# Substitutions in a nanobody directed at a HEAT repeat taxis protein

The target was HEAT repeat-containing taxis protein F from Methanocorpusculum.

Target sequence: MISIPPEYLILLRSKDKEDRRLAAEKLGAAGPAAIEAVRSLLTDPEWRLRYCAAEIIGFTAEPAGIPLLTPLLSDEKDHVRYMAVKSLGRCGTMELEPVISPMLNDENPFVRRIAAWVLSGWKI

Starting nanobody (VHH), numbered sequentially along the chain: QLQLVESGGGLVQAGGSMRLSCAASRNIIRFIMGWHRQAPGKQRELVAKIWYRGITYADSVKGRFTISRDNTKNTVYLQMNSLKVEDTAVYYCAALEEGSTEIYWGQGTQVTVSS

Structure prediction before any mutation:
Amino acid sequence: MISIPPEYLILLRSKDKEDRRLAAEKLGAAGPAAIEAVRSLLTDPEWRLRYCAAEIIGFTAEPAGIPLLTPLLSDEKDHVRYMAVKSLGRCGTMELEPVISPMLNDENPFVRRIAAWVLSGWKI
Amino acid sequence: QLQLVESGGGLVQAGGSMRLSCAASRNIIRFIMGWHRQAPGKQRELVAKIWYRGITYADSVKGRFTISRDNTKNTVYLQMNSLKVEDTAVYYCAALEEGSTEIYWGQGTQVTVSS
Repeated sequence: MISIPPEYLILLRSKDKEDRRLAAEKLGAAGPAAIEAVRSLLTDPEWRLRYCAAEIIGFTAEPAGIPLLTPLLSDEKDHVRYMAVKSLGRCGTMELEPVISPMLNDENPFVRRIAAWVLSGWKI
Repeated sequence: QLQLVESGGGLVQAGGSMRLSCAASRNIIRFIMGWHRQAPGKQRELVAKIWYRGITYADSVKGRFTISRDNTKNTVYLQMNSLKVEDTAVYYCAALEEGSTEIYWGQGTQVTVSS
């Protein structure tokens, strides 16, 4: 079992973008343990924490992330929806096409673009 | 623009091993990279794909083939072990940049597995 270094959980709240990216990458490398460590952040009132949790789960590439990420496709914050789509691309396979395809019609153009990228990536 | 150049193909006896390389003309860190193959008279099919930490293999190659990448050399590899005659095909490197729907393809390298 890979333990979760607590300093990376603290770094998720850093003002420095590179600190947050490093923390997310390191936490994602812990696989299933990282999913449990960030699960509660998926419903945090701060969208930046929901975004980071979605990113971390995506970095694990674990299928177990799929049911946790799927509700974020309806998140109020466009950044969170974007990361949910991207991370579902990493965790899932083209069987998720019916889940991702509606995001091609999202109001935010970056969400639409990443949805198209995920769908294309499953077909590559 | 991205250029992909495959190398390492050739003739090998069944049961043998071979390693394919795909050199990219620029940084591939933000790309989905993959190997496809096309046997005579058949459609091109996915062999292996590497997407950040996620890896996908076709069922027919699981346990025998391994995809890997070296971002510092802008290179993707396909290690092929326990080769079978049905693995005979032209192998293509493929790349899809994050945020794009355009797939880049190499020119292909022939792999021929003799019995």

All structures and binding effects came from computation rather than experiment.

## Trial 1. E98F+G99V

With E98F+G99V, the nanobody was expected to be a weaker binder than the start, which remained the working design. In CDR3, Glu98 had formed a salt bridge with target Lys86 and rested against target Trp117, while Gly99 had only grazed the surface. Phenylalanine cannot supply that charge pair, but the variant could not be placed reliably, and neither substitution was tested alone.

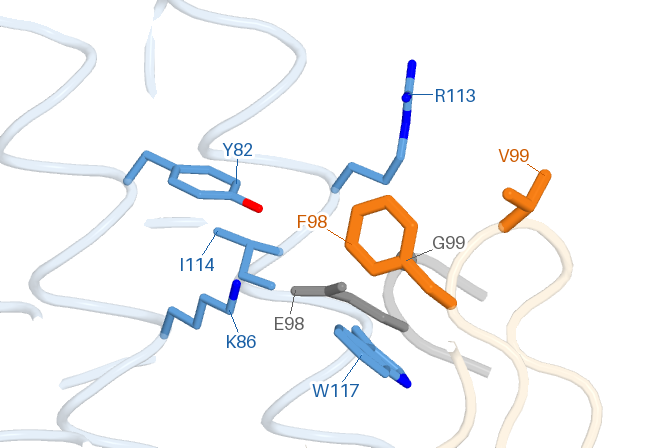
E98F+G99V is shown near target Lys86, Arg113 and Trp117, with old side chains in gray, new ones in orange and target residues in blue. In every panel, a dashed line is a polar contact in that particular model; the text goes by what most predictions agree on, which may be fewer bonds.

## Trial 2. I32S+E97F

I32S+E97F was expected to give a weaker binder. Ile32 in CDR1 had lain against target Trp117, Gly121 and Ile124, and the backbone of binder Glu97 had hydrogen-bonded to target Trp117. No dependable structure emerged, although a small, polar serine would plausibly cover this nonpolar patch less well.

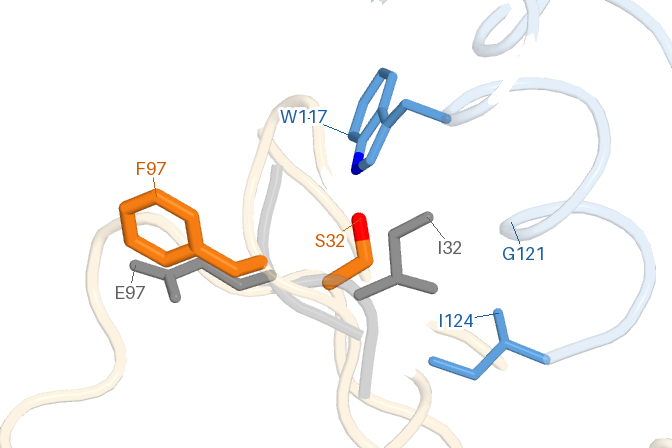
I32S+E97F is shown with target Trp117, Gly121 and Ile124.

## Trial 3. I32T+W51R

The I32T+W51R variant was expected to be a weaker binder. Trp51 in CDR2 had covered target Gly89, Arg90, Trp117, Val118 and Gly121. The new contacts were uncertain: arginine may have been repelled by target Arg90, or threonine may have replaced the nonpolar surface of binder Ile32 poorly.

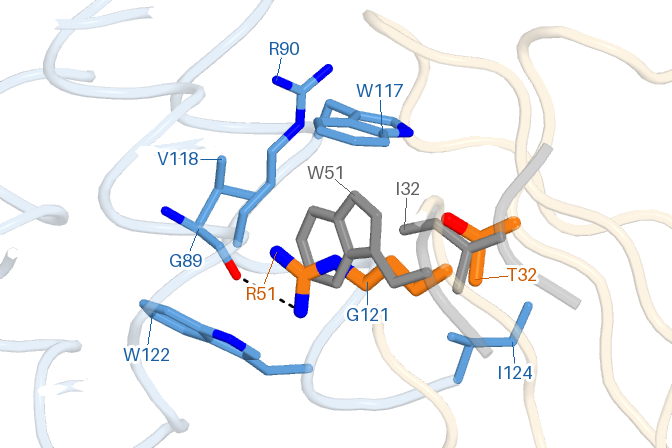
I32T+W51R is shown with target Arg90, Trp117, Gly121 and Ile124.

## Trial 4. W51L+S100E

W51L+S100E was expected to make a stronger binder and was carried into the working design. The smaller Leu51 retained contact with target Arg90 and Trp117, and Glu100 in CDR3 formed a salt bridge with target Arg113, whereas serine had only brushed Trp117. Elsewhere, binder Arg53 gained packing and a hydrogen bond with target Thr60, and binder Ala94 lost contact with target Ile124. Either substitution could have supplied the gain.

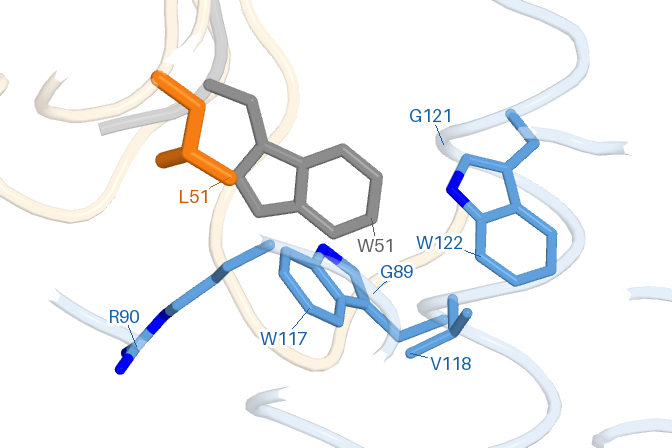
W51L is shown among target Gly89, Arg90, Trp117, Val118 and Gly121.

## Trial 5. I103P

After I103P, the nanobody was expected to be a far stronger binder, and the substitution was retained. Proline lay against target Ile124, as isoleucine had. Binder Thr101 gained contact with target Ser120, while binder Arg53 lost its packing against target Thr60. These small changes did not explain so large an effect; proline restricts the backbone and may have held CDR3 in a favorable shape.

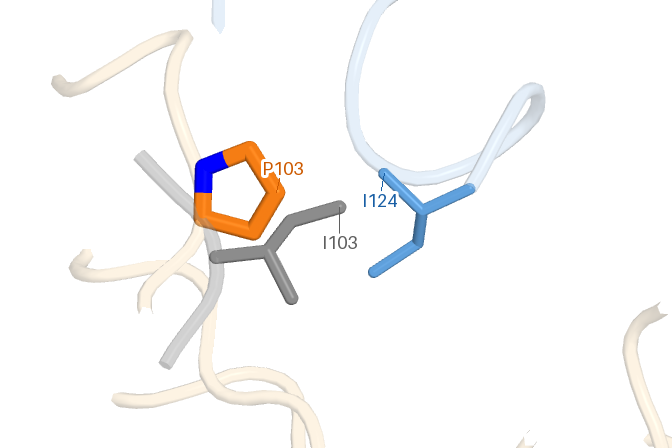
I103P is shown beside target Ile124.

## Trial 6. R30Y+E100M

For R30Y+E100M, the expectation was a weaker binder than the working design. Arg30 in CDR1 had formed a salt bridge with target Glu18, despite lying near the target's positive Lys17, Arg21 and Lys86. Tyrosine instead hydrogen-bonded to Glu18 and leaned on Arg21. Binder Met100 gave up the salt bridge to target Arg113 and scarcely reached Trp117. Losing either charge pair may have outweighed any relief from repulsion.

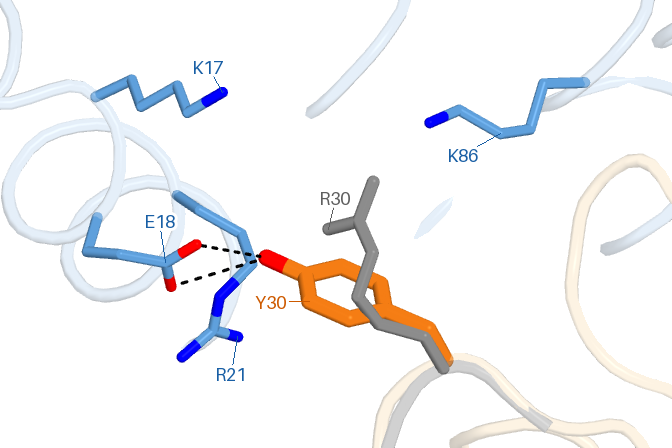
R30Y is shown with target Lys17, Glu18, Arg21 and Lys86.

## Trial 7. K49L+E98I

K49L+E98I was expected to produce a far weaker binder. Lys49 in CDR2 had donated hydrogen bonds to the backbone of target Gly121 and Trp122, and binder Glu98 had paired with target Lys86 while touching Ile114 and Trp117. The variant had no reliable placement. Hydrocarbon side chains can make none of those polar bonds, which probably contributed to the loss.

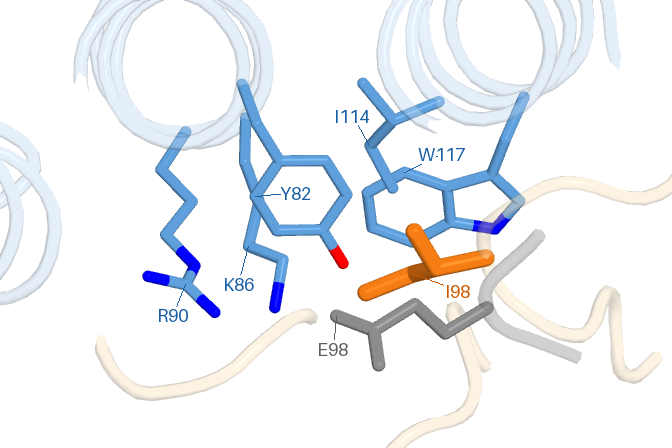
E98I is shown with the variant laid onto the earlier design's pose, near target Lys86, Ile114 and Trp117.

## Trial 8. L96Y

The L96Y variant was expected to be a weaker binder. Leu96 in CDR3 had fitted against target Trp117 and Ser120, whereas Tyr96 made a backbone hydrogen bond to Trp117 and the nanobody shifted. Binder Leu46 reached target Ile124, but binder Tyr52 left target Phe59, and binder Lys49 traded its bonds to the target backbone at Gly121 and Trp122 for bonding at Ser120. The ring may have been too bulky for the original arrangement.

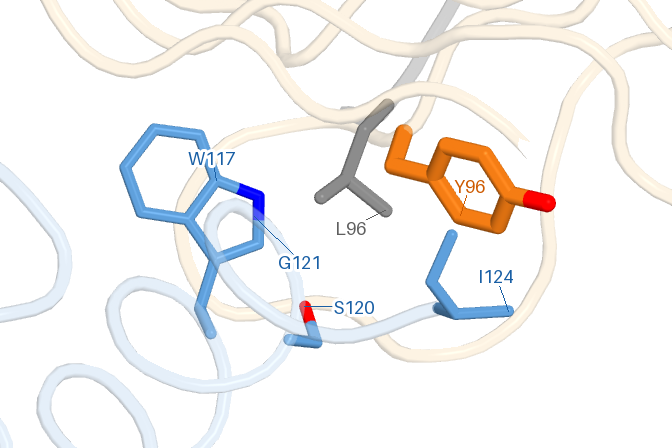
L96Y is shown with target Trp117, Ser120, Gly121 and Ile124.

## Trial 9. K49Q

K49Q alone was expected to yield a far weaker binder. Glutamine still bonded to the backbone of target Gly121 but not to that of Trp122. New hydrogen bonds from binder Tyr52, Leu96 and Glu98 to target Arg90, Trp117 and Tyr82, respectively, did not compensate. Lysine's positive charge probably suited the backbone carbonyls exposed at the end of this target helix.

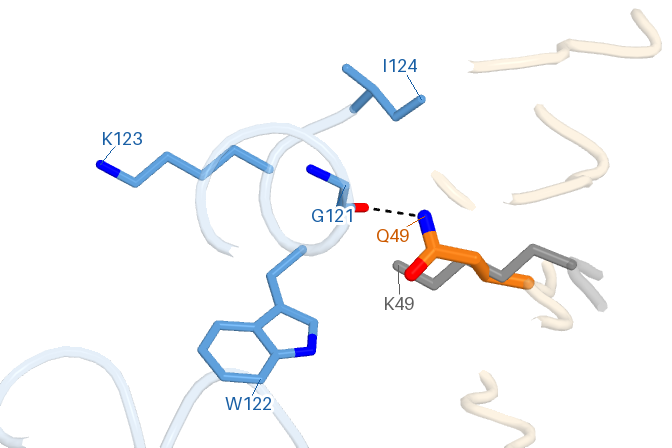
K49Q is shown beside target Gly121, Trp122, Lys123 and Ile124.

## Trial 10. I32T+Y52D

With I32T+Y52D, a weaker binder was expected. Thr32 only skimmed the target where isoleucine had sat against Trp117 and Gly121. In CDR2, Tyr52 had contacted target Arg21, Glu25, Phe59 and Arg90; aspartate kept the Phe59 contact and formed a salt bridge with Arg90, but lay near the like-charged Glu25. The loss could have arisen at either binder position.

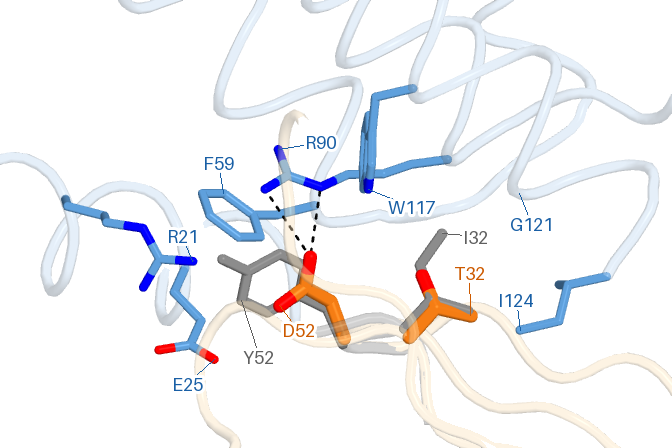
I32T+Y52D is shown with target Glu25, Phe59, Arg90, Trp117 and Gly121.

## Trial 11. Y52D+E100L

The Y52D+E100L variant was expected to be a stronger binder and became the working design. Asp52 again paired with target Arg90, while Leu100 surrendered the salt bridge to target Arg113 and made only glancing contact with Trp117. That bridge therefore appeared dispensable. Because trial 10 shared Y52D, the difference between them lay in keeping binder Ile32, introducing Leu100, or both.

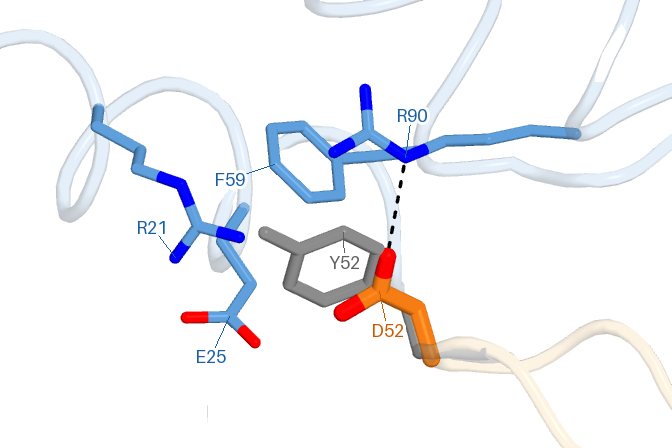
Y52D is shown among target Arg21, Glu25, Phe59 and Arg90.

## Trial 12. E98Y+T101L

E98Y+T101L was expected to result in a far weaker binder. Binder Glu98 had paired with target Lys86, and binder Thr101 had rested on target Ala116 and Ser120. As in the other trials that replaced Glu98, the complex could not be modelled with confidence. This suggested a need for the carboxylate, although each of those variants carried a second substitution.

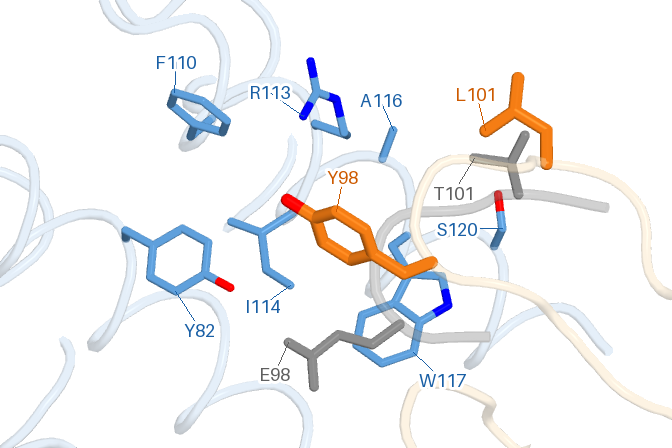
E98Y+T101L is shown near target Tyr82, Ile114, Ala116, Trp117 and Ser120.

## Trial 13. I32R+G54R

Combining I32R+G54R gave what was expected to be a far weaker binder. Arg32 touched target Gly121 but lost isoleucine's contact with Trp117. In CDR2, where Gly54 had hardly met target Ala61, Arg54 hydrogen-bonded to the backbone of target Arg90, Cys91 and Gly92. Binder Arg30 also approached target Lys17. Lost packing and added positive charge near basic target residues may have outweighed the new bonds.

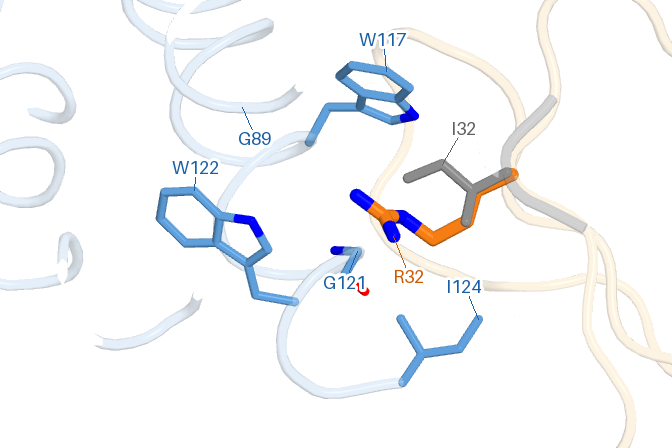
I32R is shown with target Trp117, Gly121, Trp122 and Ile124.

## Trial 14. R53G

R53G was expected to make the nanobody a far weaker binder. Arg53 in CDR2 had lain against target Ala29, whereas glycine only grazed target Ala61. The lost contact seemed modest for such an effect, and glycine may also have loosened the loop.

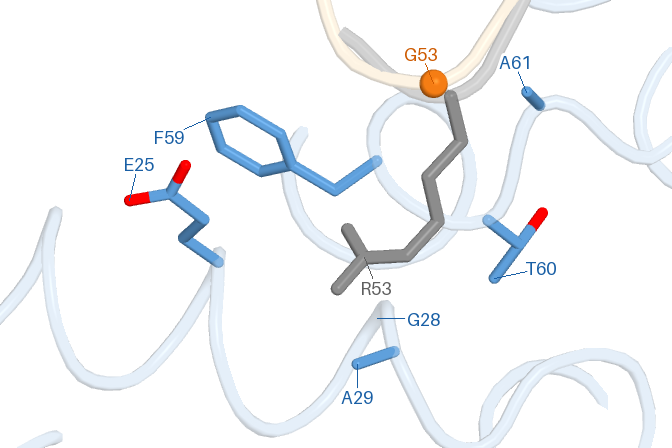
R53G is shown near target Gly28, Ala29, Thr60 and Ala61.

## Trial 15. D52L+L100E

The D52L+L100E variant was expected to be a weaker binder. Leu52 touched target Phe59 and Arg90 without aspartate's charge pairing, and binder Arg30 lost its salt bridge to target Glu18. Glu100 restored the bridge to target Arg113, suggesting that this pair was worth less than those lost.

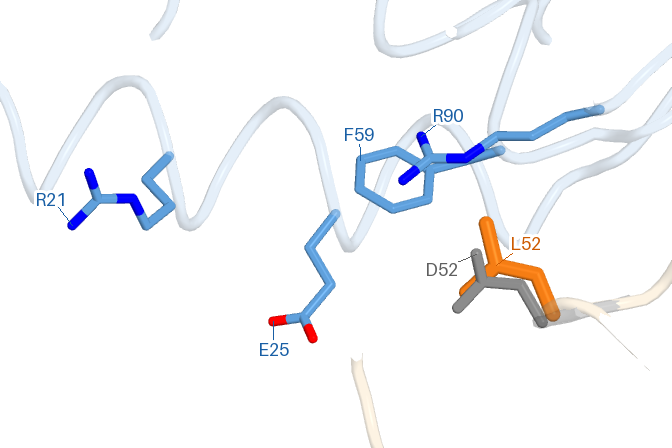
D52L is shown with target Arg21, Glu25, Phe59 and Arg90.

## Trial 16. T101I

With T101I, the nanobody was expected to bind about equally well, and the working design kept threonine. Both residues contacted target Ala116 and Ser120, and Ile101 added a backbone hydrogen bond to Ser120 without evident benefit. Their shared branched shape may have been sufficient.

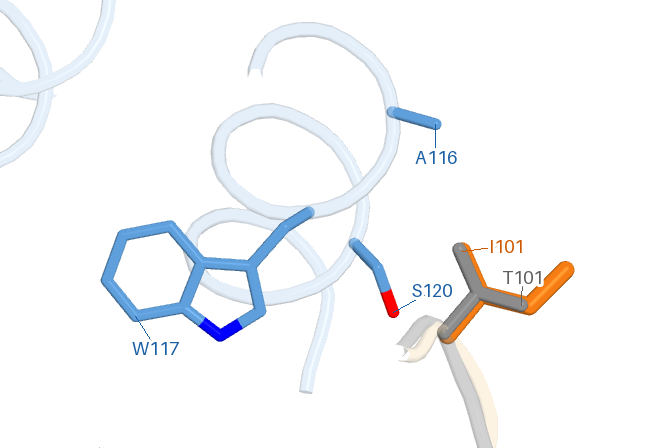
T101I is shown beside target Ala116, Trp117 and Ser120.

## Final design and predicted preferences

The best design of the series came from trial 11. It differed from the start by W51L+Y52D+S100L+I103P and was expected to be a far stronger binder, with a confidently modelled interface.

Final sequence: QLQLVESGGGLVQAGGSMRLSCAASRNIIRFIMGWHRQAPGKQRELVAKILDRGITYADSVKGRFTISRDNTKNTVYLQMNSLKVEDTAVYYCAALEEGLTEPYWGQGTQVTVSS

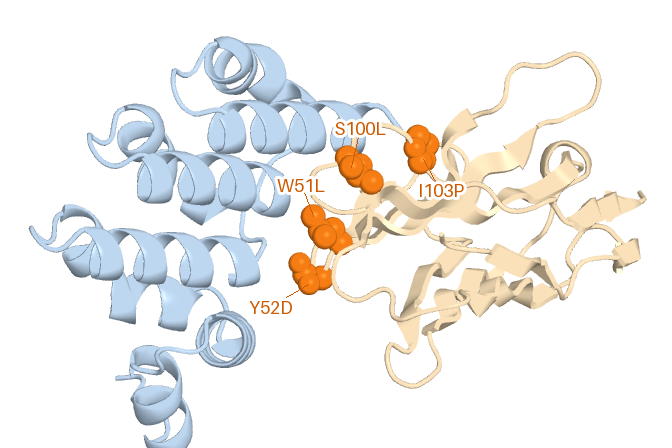
The whole final complex is shown with the target in pale blue, the binder in pale orange and the side chains that differ from the start as orange spheres.

The predictions favored aliphatic side chains around target Trp117, supplied by binder Ile32, Leu51 and Leu96, and proline at binder position 103 beside target Ile124. Around this nonpolar core they favored well-placed charges: Lys49 at the backbone of target Gly121 and Trp122, Glu98 opposite target Lys86, Asp52 opposite target Arg90, and Arg30 opposite target Glu18. Single substitutions supported binder Lys49, Arg53, Leu96 and Pro103; the other preferences were inferred from paired changes. Binder position 101 accepted threonine or isoleucine, and position 100 did not need a salt bridge.

The predictions disfavored neutral replacements for binder Lys49 or Glu98, polar or charged residues at position 32, tyrosine at 96 and glycine at 53. Extra hydrogen bonds elsewhere did not rescue variants that disturbed the contacts of binder Ile32 or Lys49.